# Design review: a nanobody against a bacterial antibiotic biosynthesis monooxygenase

Target, a bacterial antibiotic biosynthesis monooxygenase: MHAIYFRWKVASGHEQDFERAWQELTELIRAERGGLGSRLHRCADGHYFAYAQWPSELVWAVQPEPTARMAELRNQMRACAELVDGPLRGDVVADLLVSATPE

Starting nanobody, numbered sequentially along the chain: QVQLQESGGGLVQSGGSLRLSCAASRNISDFFLMGWYRQAPGNQRELVASINFLGRTFYVDSVKGRFTISRDIAENTVYLQMNSLNPEDTAVYYCKGRLIENLKLAQYWGKGTQVTVSS

A model of the two together, with the target as the first chain:
């Protein structure tokens, strides 16, 4: 597995719009592109960071152009936020994560 | 190359059930993502459900609670169980698989199977 980290500065008052666009985009990436999911985190300082997983670096690297909907969702996120750190990428060498929900 | 073959389509009354099968000519564990798409006349092909190599599933809102995607690795087959069918589910259903071949993304489609739901 290959992991990716991003950090965003989200404009005040736009948190719900950012979260909604991020959630829909993440679902499409899982459903159509083989992403292994992502977790979005709100920090005490108002920044957000996301952790995402992929089957391998190669699967991530060879992804085709975004669909029209994926591109629109990315634009909605950019309207709410600046990317301030990342992508930081690495291969998973130990995986001890557990789900908070049993599925 | 890789062949995906759908079966199990047909005519069914509203409220009925069908089970679609997608037989692969290759070990389905090689696909990092497999899924079912559908296309009604005059519409674009749209995602219905997908399953990844870890067995995690995704469903579009219009089919949640009614459709179930699953796989049988030993039979090299992916299934779509469709319950509580309504006329809006009428479409050609396609199986799709994604994998890496020769360090490149490869994707394969089946030929499709017709599902017709009468009122």
């Amino acid at each position: 597995m290959h992991a990716i980290y991003f950090r965003w500065k989200v404009a005040s008052g736009h948190e719900q719009d950012f979260e909604r666009a991020w959630q829909e985009l993440t679902e499409l990436i899982r459903a159509e592109r083989g992403g292994l999911g992502s977790r979005l985190h709100r920090c005490a300082d108002g920044h957000y960071f996301a952790y995402a997983q992929w089957p391998s670096e190669l699967v991530w690297a060879v992804q085709p152009e975004p669909t029209a909907r994926m591109a629109e969702l990315r634009n909605q996120m950019r309207a709410c936020a600046e990317l301030v750190d990342g992508p930081l990428r690495g291969d998973v060498v130990a995986d001890l994560l557990v789900s908070a929900t049993p599925e | 190359q890789v062949q995906l073959q759908e079966s199990g389509g047909g005519l069914v009354q509203s409220g009925g059930s069908l089970r679609l099968s997608c037989a692969a000519s290759r070990n389905i564990s090689d696909f990092f993502l497999m899924g079912w798409y559908r296309q009604a006349p005059g519409n674009q092909r749209e995602l219905v459900a997908s399953i990844n190599f870890l067995g995690r599933t995704f469903y579009v809102d219009s089919v949640k609670g009614r459709f179930t995607i699953s796989r049988d690795i030993a039979e090299n087959t992916v299934y779509l169980q469709m319950n509580s069918l309504n006329p809006e589910d009428t479409a050609v259903y396609y199986c799709k698989g994604r994998l890496i071949e020769n360090l490149k993304l490869a994707q394969y489609w089946g030929k499709g199977t017709q599902v017709t739901v009468s009122s």

All structures and binding effects described here come from computation, not from measurement.

1. The first variant makes S50->L and T57->Y in the binder's CDR2. S50 hydrogen-bonds to the backbone of target A31, and T57 makes a backbone hydrogen bond with target R30. Our model suggests that the pair greatly hinders recognition of the target. No reliable binding pose emerges, possibly because larger side chains crowd a strand that lies close against the target helix.

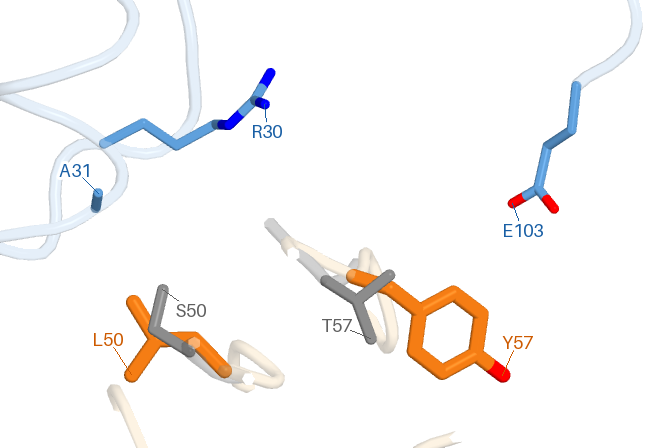
Binder S50->L and T57->Y near target R30 and A31, with old side chains gray, new ones orange and target residues blue. These views use one predicted model apiece and draw its polar contacts as dashes; only those that persist from model to model count as bonds in the text.

2. This variant combines L33->N in CDR1 with F58->K in CDR2. L33 rests against target E32, R33 and G34, and F58 against target E27 and A31. In this binder, the mutations sharply reduce predicted binding. The complex cannot be placed with confidence. Both swaps trade hydrophobic surface for polar groups, and either could be responsible.

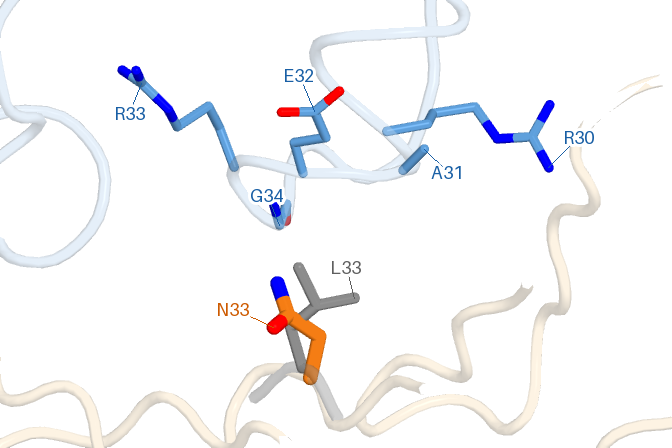
Binder L33->N, overlaid on the earlier design's pose, beside target R30 through G34.

3. Next come L54->V and L105->W. Binder L54 only grazes target L36, while L105, in CDR3, lies against target V62 and P64. Here is what the pair does in the model: it lowers affinity steeply. The pose becomes uncertain. Tryptophan may be too bulky for its site, though the valine's effect cannot be separated out.

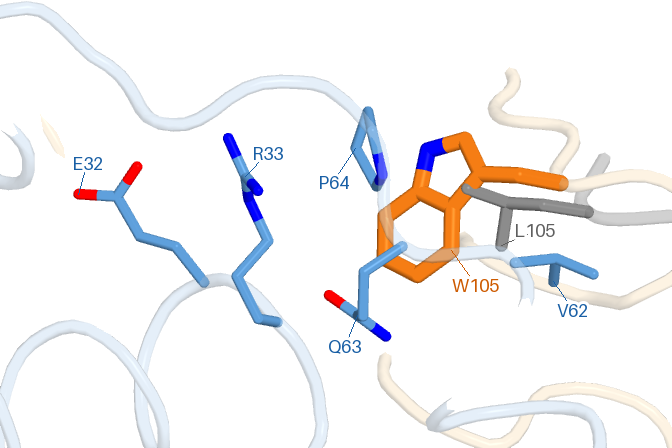
Binder L105->W with target V62, Q63 and P64.

4. S50->I is paired with R98->M. Binder S50 bonds to the backbone of target A31; R98, in CDR3, hydrogen-bonds to the backbone of target E32 but sits near the like charge of target R33. The predicted outcome, against the best design so far, is a large loss. There is no dependable pose to inspect. Methionine removes the repulsion, but neither new side chain can donate the old hydrogen bonds.

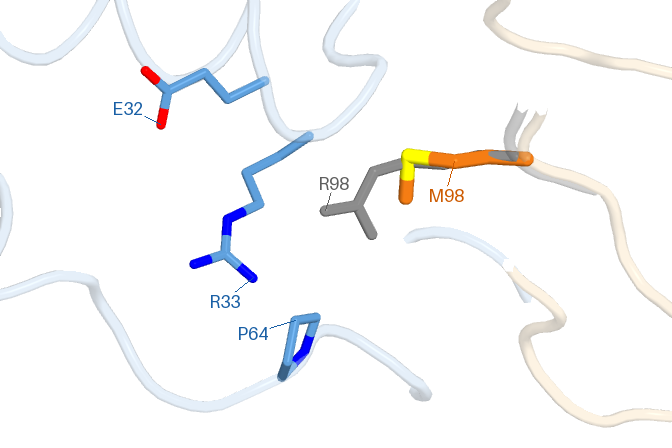
Binder R98->M with target E32, R33 and P64.

5. This variant carries F58->R and L103->F. Binder F58 covers target E27 and A31, and L103, in CDR3, meets target L58. The mutations are expected to lower affinity for the target. The model settles on no clear arrangement, so contacts cannot show which is at fault.

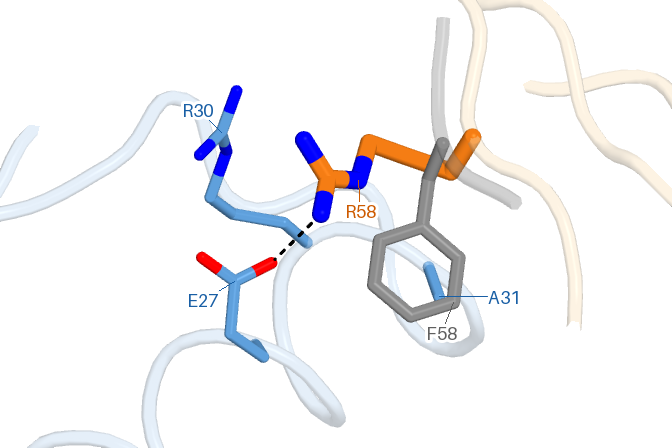
Binder F58->R with target E27, R30 and A31.

6. F32->Y and I100->M alter binder residues that share target V59. F32, in CDR1, also touches target G34, and I100, in CDR3, touches target L58. Our model suggests that the pair strongly hinders recognition. No trustworthy pose remains. Both swaps look conservative, so this hydrophobic patch may be sensitive to side-chain shape or an added hydroxyl.

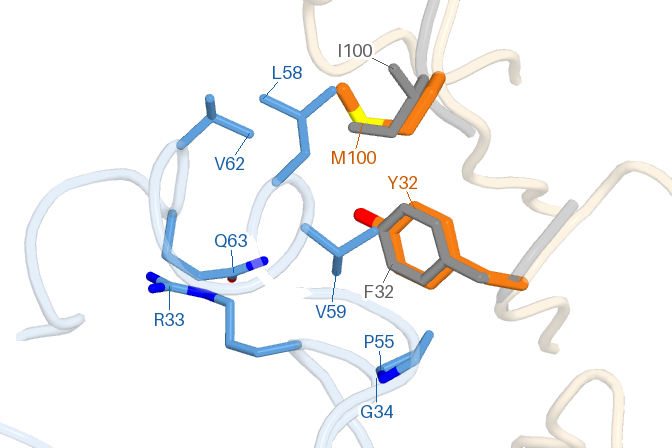
Binder F32->Y and I100->M with target G34, P55, L58 and V59.

7. S50->W and L103->D replace the serine bonded to target A31 and the leucine resting on target L58. In this binder, they greatly reduce computed binding. The geometry is unresolved, but a large ring in place of serine and a carboxylate beside a leucine are both plausible liabilities.

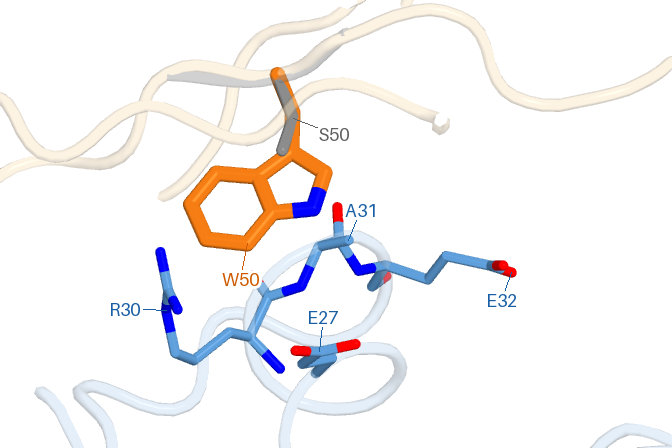
Binder S50->W, overlaid on the earlier design's pose, with target E27, R30, A31 and E32.

8. L33->F comes with F58->V. Binder L33 lies along target E32, R33 and G34, and F58 along target E27 and A31. Here is their modelled effect: affinity falls a long way. The binder finds no convincing pose. Since both positions stay hydrophobic, size or shape probably matters at one or both.

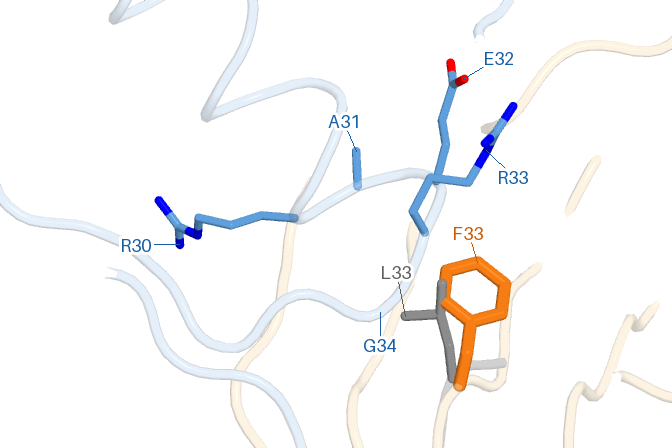
Binder L33->F beside target R30 through G34.

9. This variant makes F32->W and L105->N. Binder F32 contacts target G34 and V59, and L105 contacts target V62 and P64. The predicted outcome, relative to the best design so far, is a loss. W32 keeps the old contacts, adds target P55 and hydrogen-bonds to the backbone of target R33. However, N105 retains only target V62, and binder L103 leaves target L58. Weaker CDR3 packing may outweigh what the tryptophan adds.

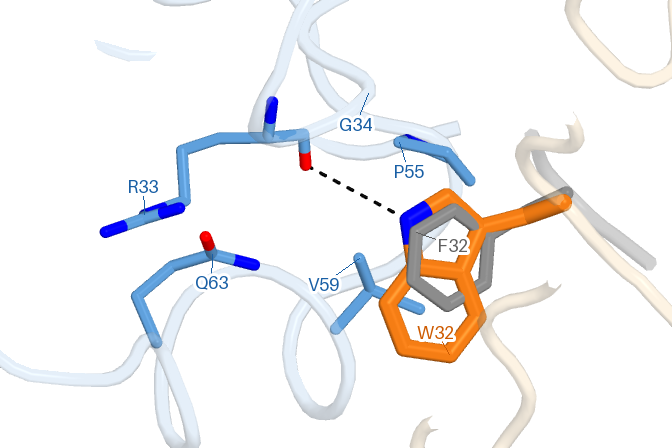
Binder F32->W with target R33, G34, P55 and V59.

10. I100->L alone changes the binder residue that sits on target L58 and V59. The mutation is expected to lower affinity for the target. Its pose is uncertain. Leucine matches isoleucine in size and is similarly hydrophobic, which suggests that the position of the branch matters here.

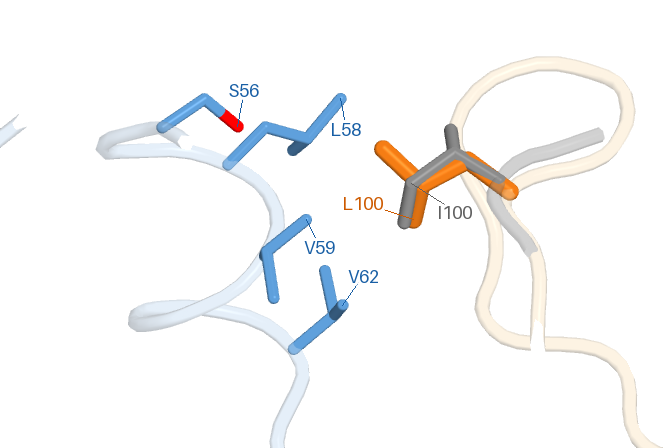
Binder I100->L with target L58, V59 and V62.

11. L33->F is now combined with R98->G. Binder L33 contacts target E32, R33 and G34, while R98 bonds to the backbone of target E32, close to target R33. In this binder, the pair reduces predicted binding. New contacts cannot be assigned reliably. The ring may fit poorly, or glycine may loosen CDR3.

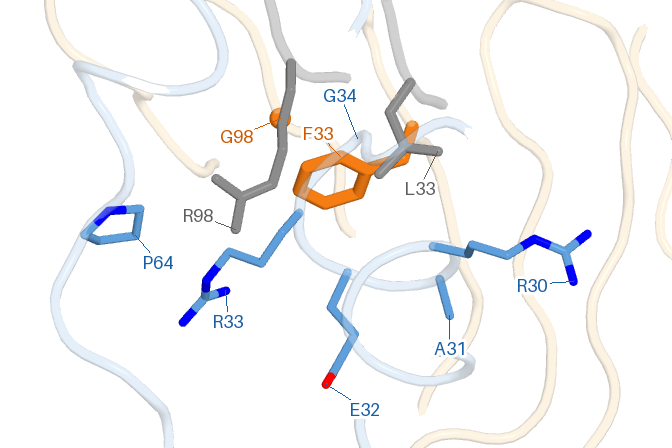
Binder L33->F and R98->G with target E32, R33, G34 and P64.

12. S50->I and L103->F change the binder residues that bond to target A31 and touch target L58, respectively. Here is what they do to the prediction: affinity drops sharply. No pose is well supported. Every variant so far that enlarges S50 fares badly, pointing to a need for its small size or hydroxyl, although none changes it alone.

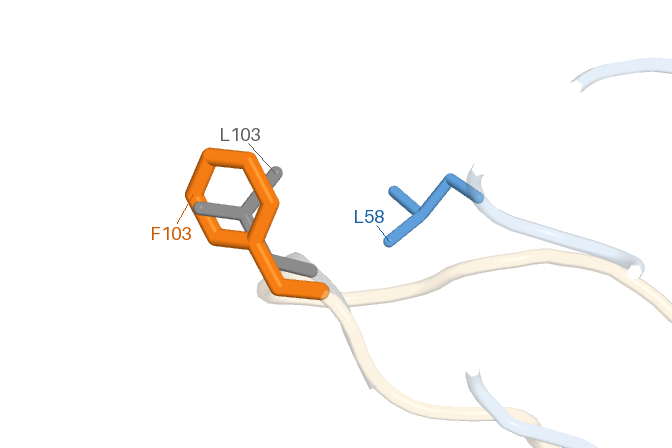
Binder L103->F with target L58.

13. N52->Y changes a CDR2 residue that only brushes target L36. The computed outcome, against the best design so far, is a large loss. The model cannot place this variant reliably. So light a contact does not explain the result, though there may simply be no room for a ring.

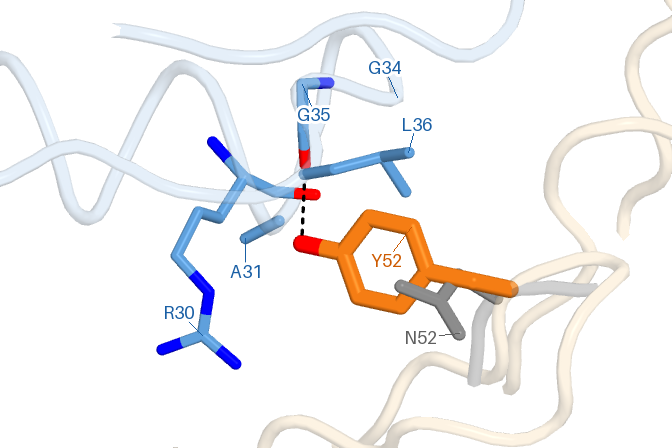
Binder N52->Y with target R30, G34, G35 and L36.

14. R56->L in CDR2 and Q107->E in CDR3 replace binder residues with no consistent target contact. The pair is expected to raise affinity for the target, and both mutations carry forward. L56 lightly touches target R30, and E107 grazes target P64. These contacts hardly explain the gain. One possibility is that a less positive binder sits more comfortably near target R30 and R33, but neither mutation can be credited alone.

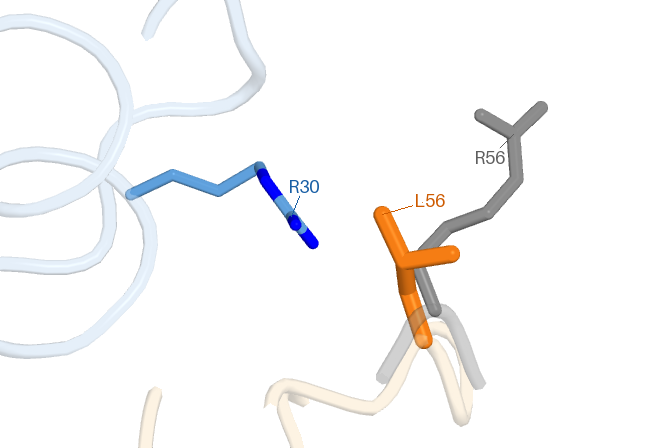
Binder R56->L with target R30.

15. On the updated design, S50->I and F58->D replace the serine bonded to target A31 and the ring lying on target E27 and A31. Our model suggests that they severely hinder recognition. No credible pose results. Isoleucine again removes the serine hydroxyl, and aspartate may also be repelled by target E27.

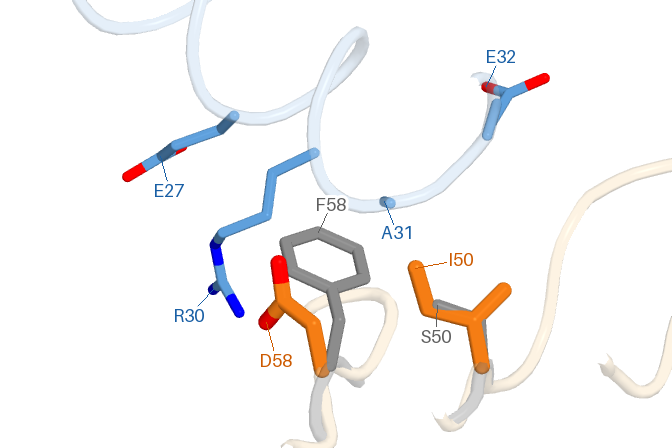
Binder S50->I and F58->D, overlaid on the earlier design's pose, with target E27, R30, A31 and E32.

16. F58->A is paired with L103->K. Binder F58 touches target E27 and A31, and L103 touches target L58. In this binder, the pair boosts predicted binding, and both mutations are kept. A58 still meets target A31, and K103 still lies against target L58, presumably through its aliphatic stem. Binder L54 gains packing with target L36, while framework L47 loses contact with target E32. The ring at binder position 58 thus appears dispensable, though the contacts do not reveal which mutation helps.

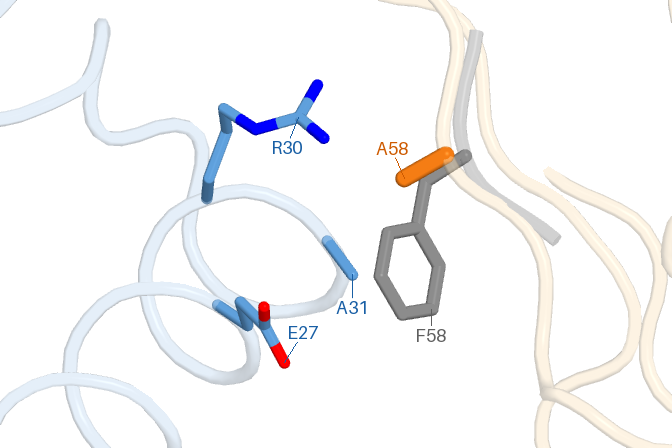
Binder F58->A with target E27, R30 and A31.

17. This variant makes F32->Y and N52->Q. In the best design so far, F32 contacts target G34, P55 and V59, and N52 just reaches target L36. Here is the modelled result: affinity goes down. Q52 now presses against target L36, and binder L56 against target R30, but Y32 keeps only target V59, and binder L105 loses target P64. The added CDR2 contacts apparently fail to compensate for those lost in the other loops.

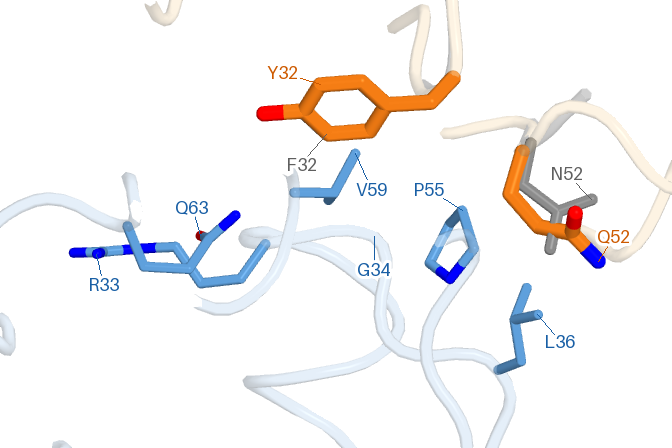
Binder F32->Y and N52->Q with target G34, L36, P55 and V59.

18. R98->L is made alone. At this stage binder R98 sits near the positive charge of target R33 and no longer shows its hydrogen bond to target E32. The predicted outcome, compared with the best design so far, is a gain, and the mutation is retained. L98 grazes target E32, binder L47 regains its packing there, and binder L54 loses its packing with target L36. Relief of charge repulsion is the likely reason. R98->M and R98->G also remove the charge, but they come with other mutations, in a design that still has the hydrogen bond.

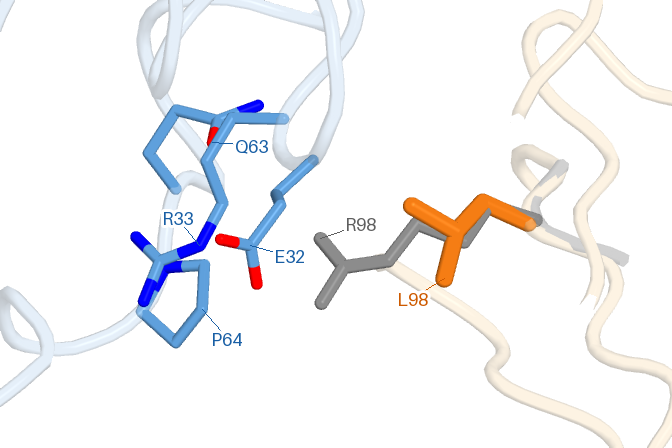
Binder R98->L with target E32, R33, Q63 and P64.

19. L33->Q alone replaces the binder leucine lying against target E32, R33 and G34. The mutation is expected to lower affinity for the target greatly. Q33 hydrogen-bonds to the backbone of target R30, A31 and G34 in place of the old packing. These bonds probably do not repay the cost of stripping water from an amide and losing the leucine's hydrophobic fit.

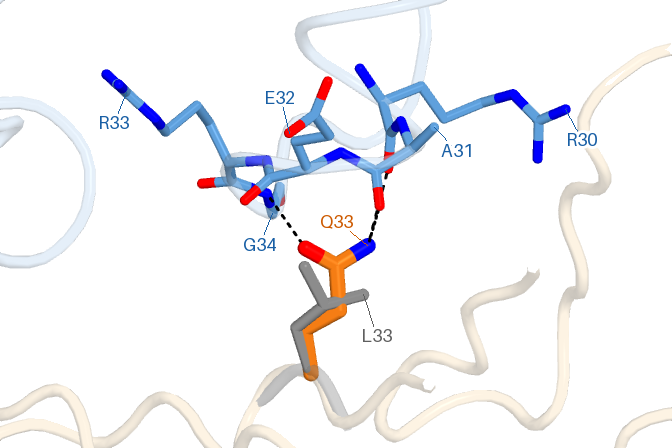
Binder L33->Q beside target R30 through G34.

The best design overall is variant 18, which carries R56->L, F58->A, R98->L, L103->K and Q107->E. It is predicted to bind far better than the starting nanobody, and its interface is modelled with confidence.

Final design: QVQLQESGGGLVQSGGSLRLSCAASRNISDFFLMGWYRQAPGNQRELVASINFLGLTAYVDSVKGRFTISRDIAENTVYLQMNSLNPEDTAVYYCKGLLIENKKLAEYWGKGTQVTVSS

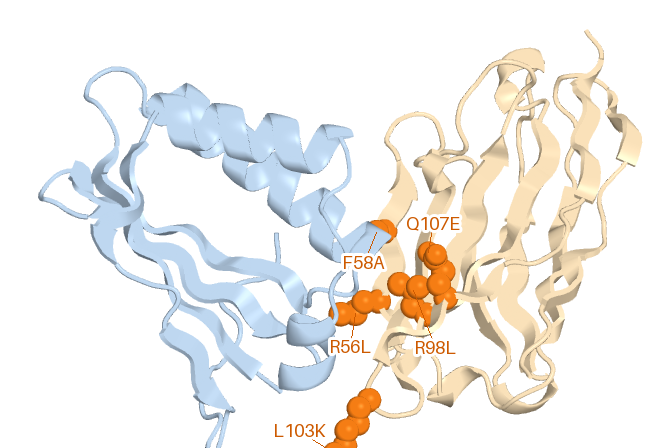
The final complex, with the target pale blue, the binder pale orange and side chains that differ from the start as orange spheres.

For this target, the predictions favor preserving the central contacts and adjusting the residues around them. In the binder's CDR1, that means F32 against target G34 and V59, and L33 along target E32 to G34. In CDR2, it means a small hydroxyl-bearing S50 bonded to target A31, the backbone bond between T57 and target R30, and F53 on target L36 and P55. In CDR3, branched hydrophobic side chains suit the site, with I100 on target L58 and V59, and L105 on target V62 and P64. Framework L47 adds packing on target A31 and E32, although neither it nor F53 is ever varied.

Around that core, the predictions favor neutral leucine over arginine at binder position 98, near target R33. They also favor binder L56 with E107, and A58 with K103, each supported only as a pair. They disfavor glutamine at binder position 33, tyrosine at 52 and leucine at 100. Paired mutations also argue against enlarging S50 or replacing F32, L33 or L105. Extra hydrogen bonds or contacts are a poor guide to predicted affinity when they come at the expense of the existing hydrophobic packing.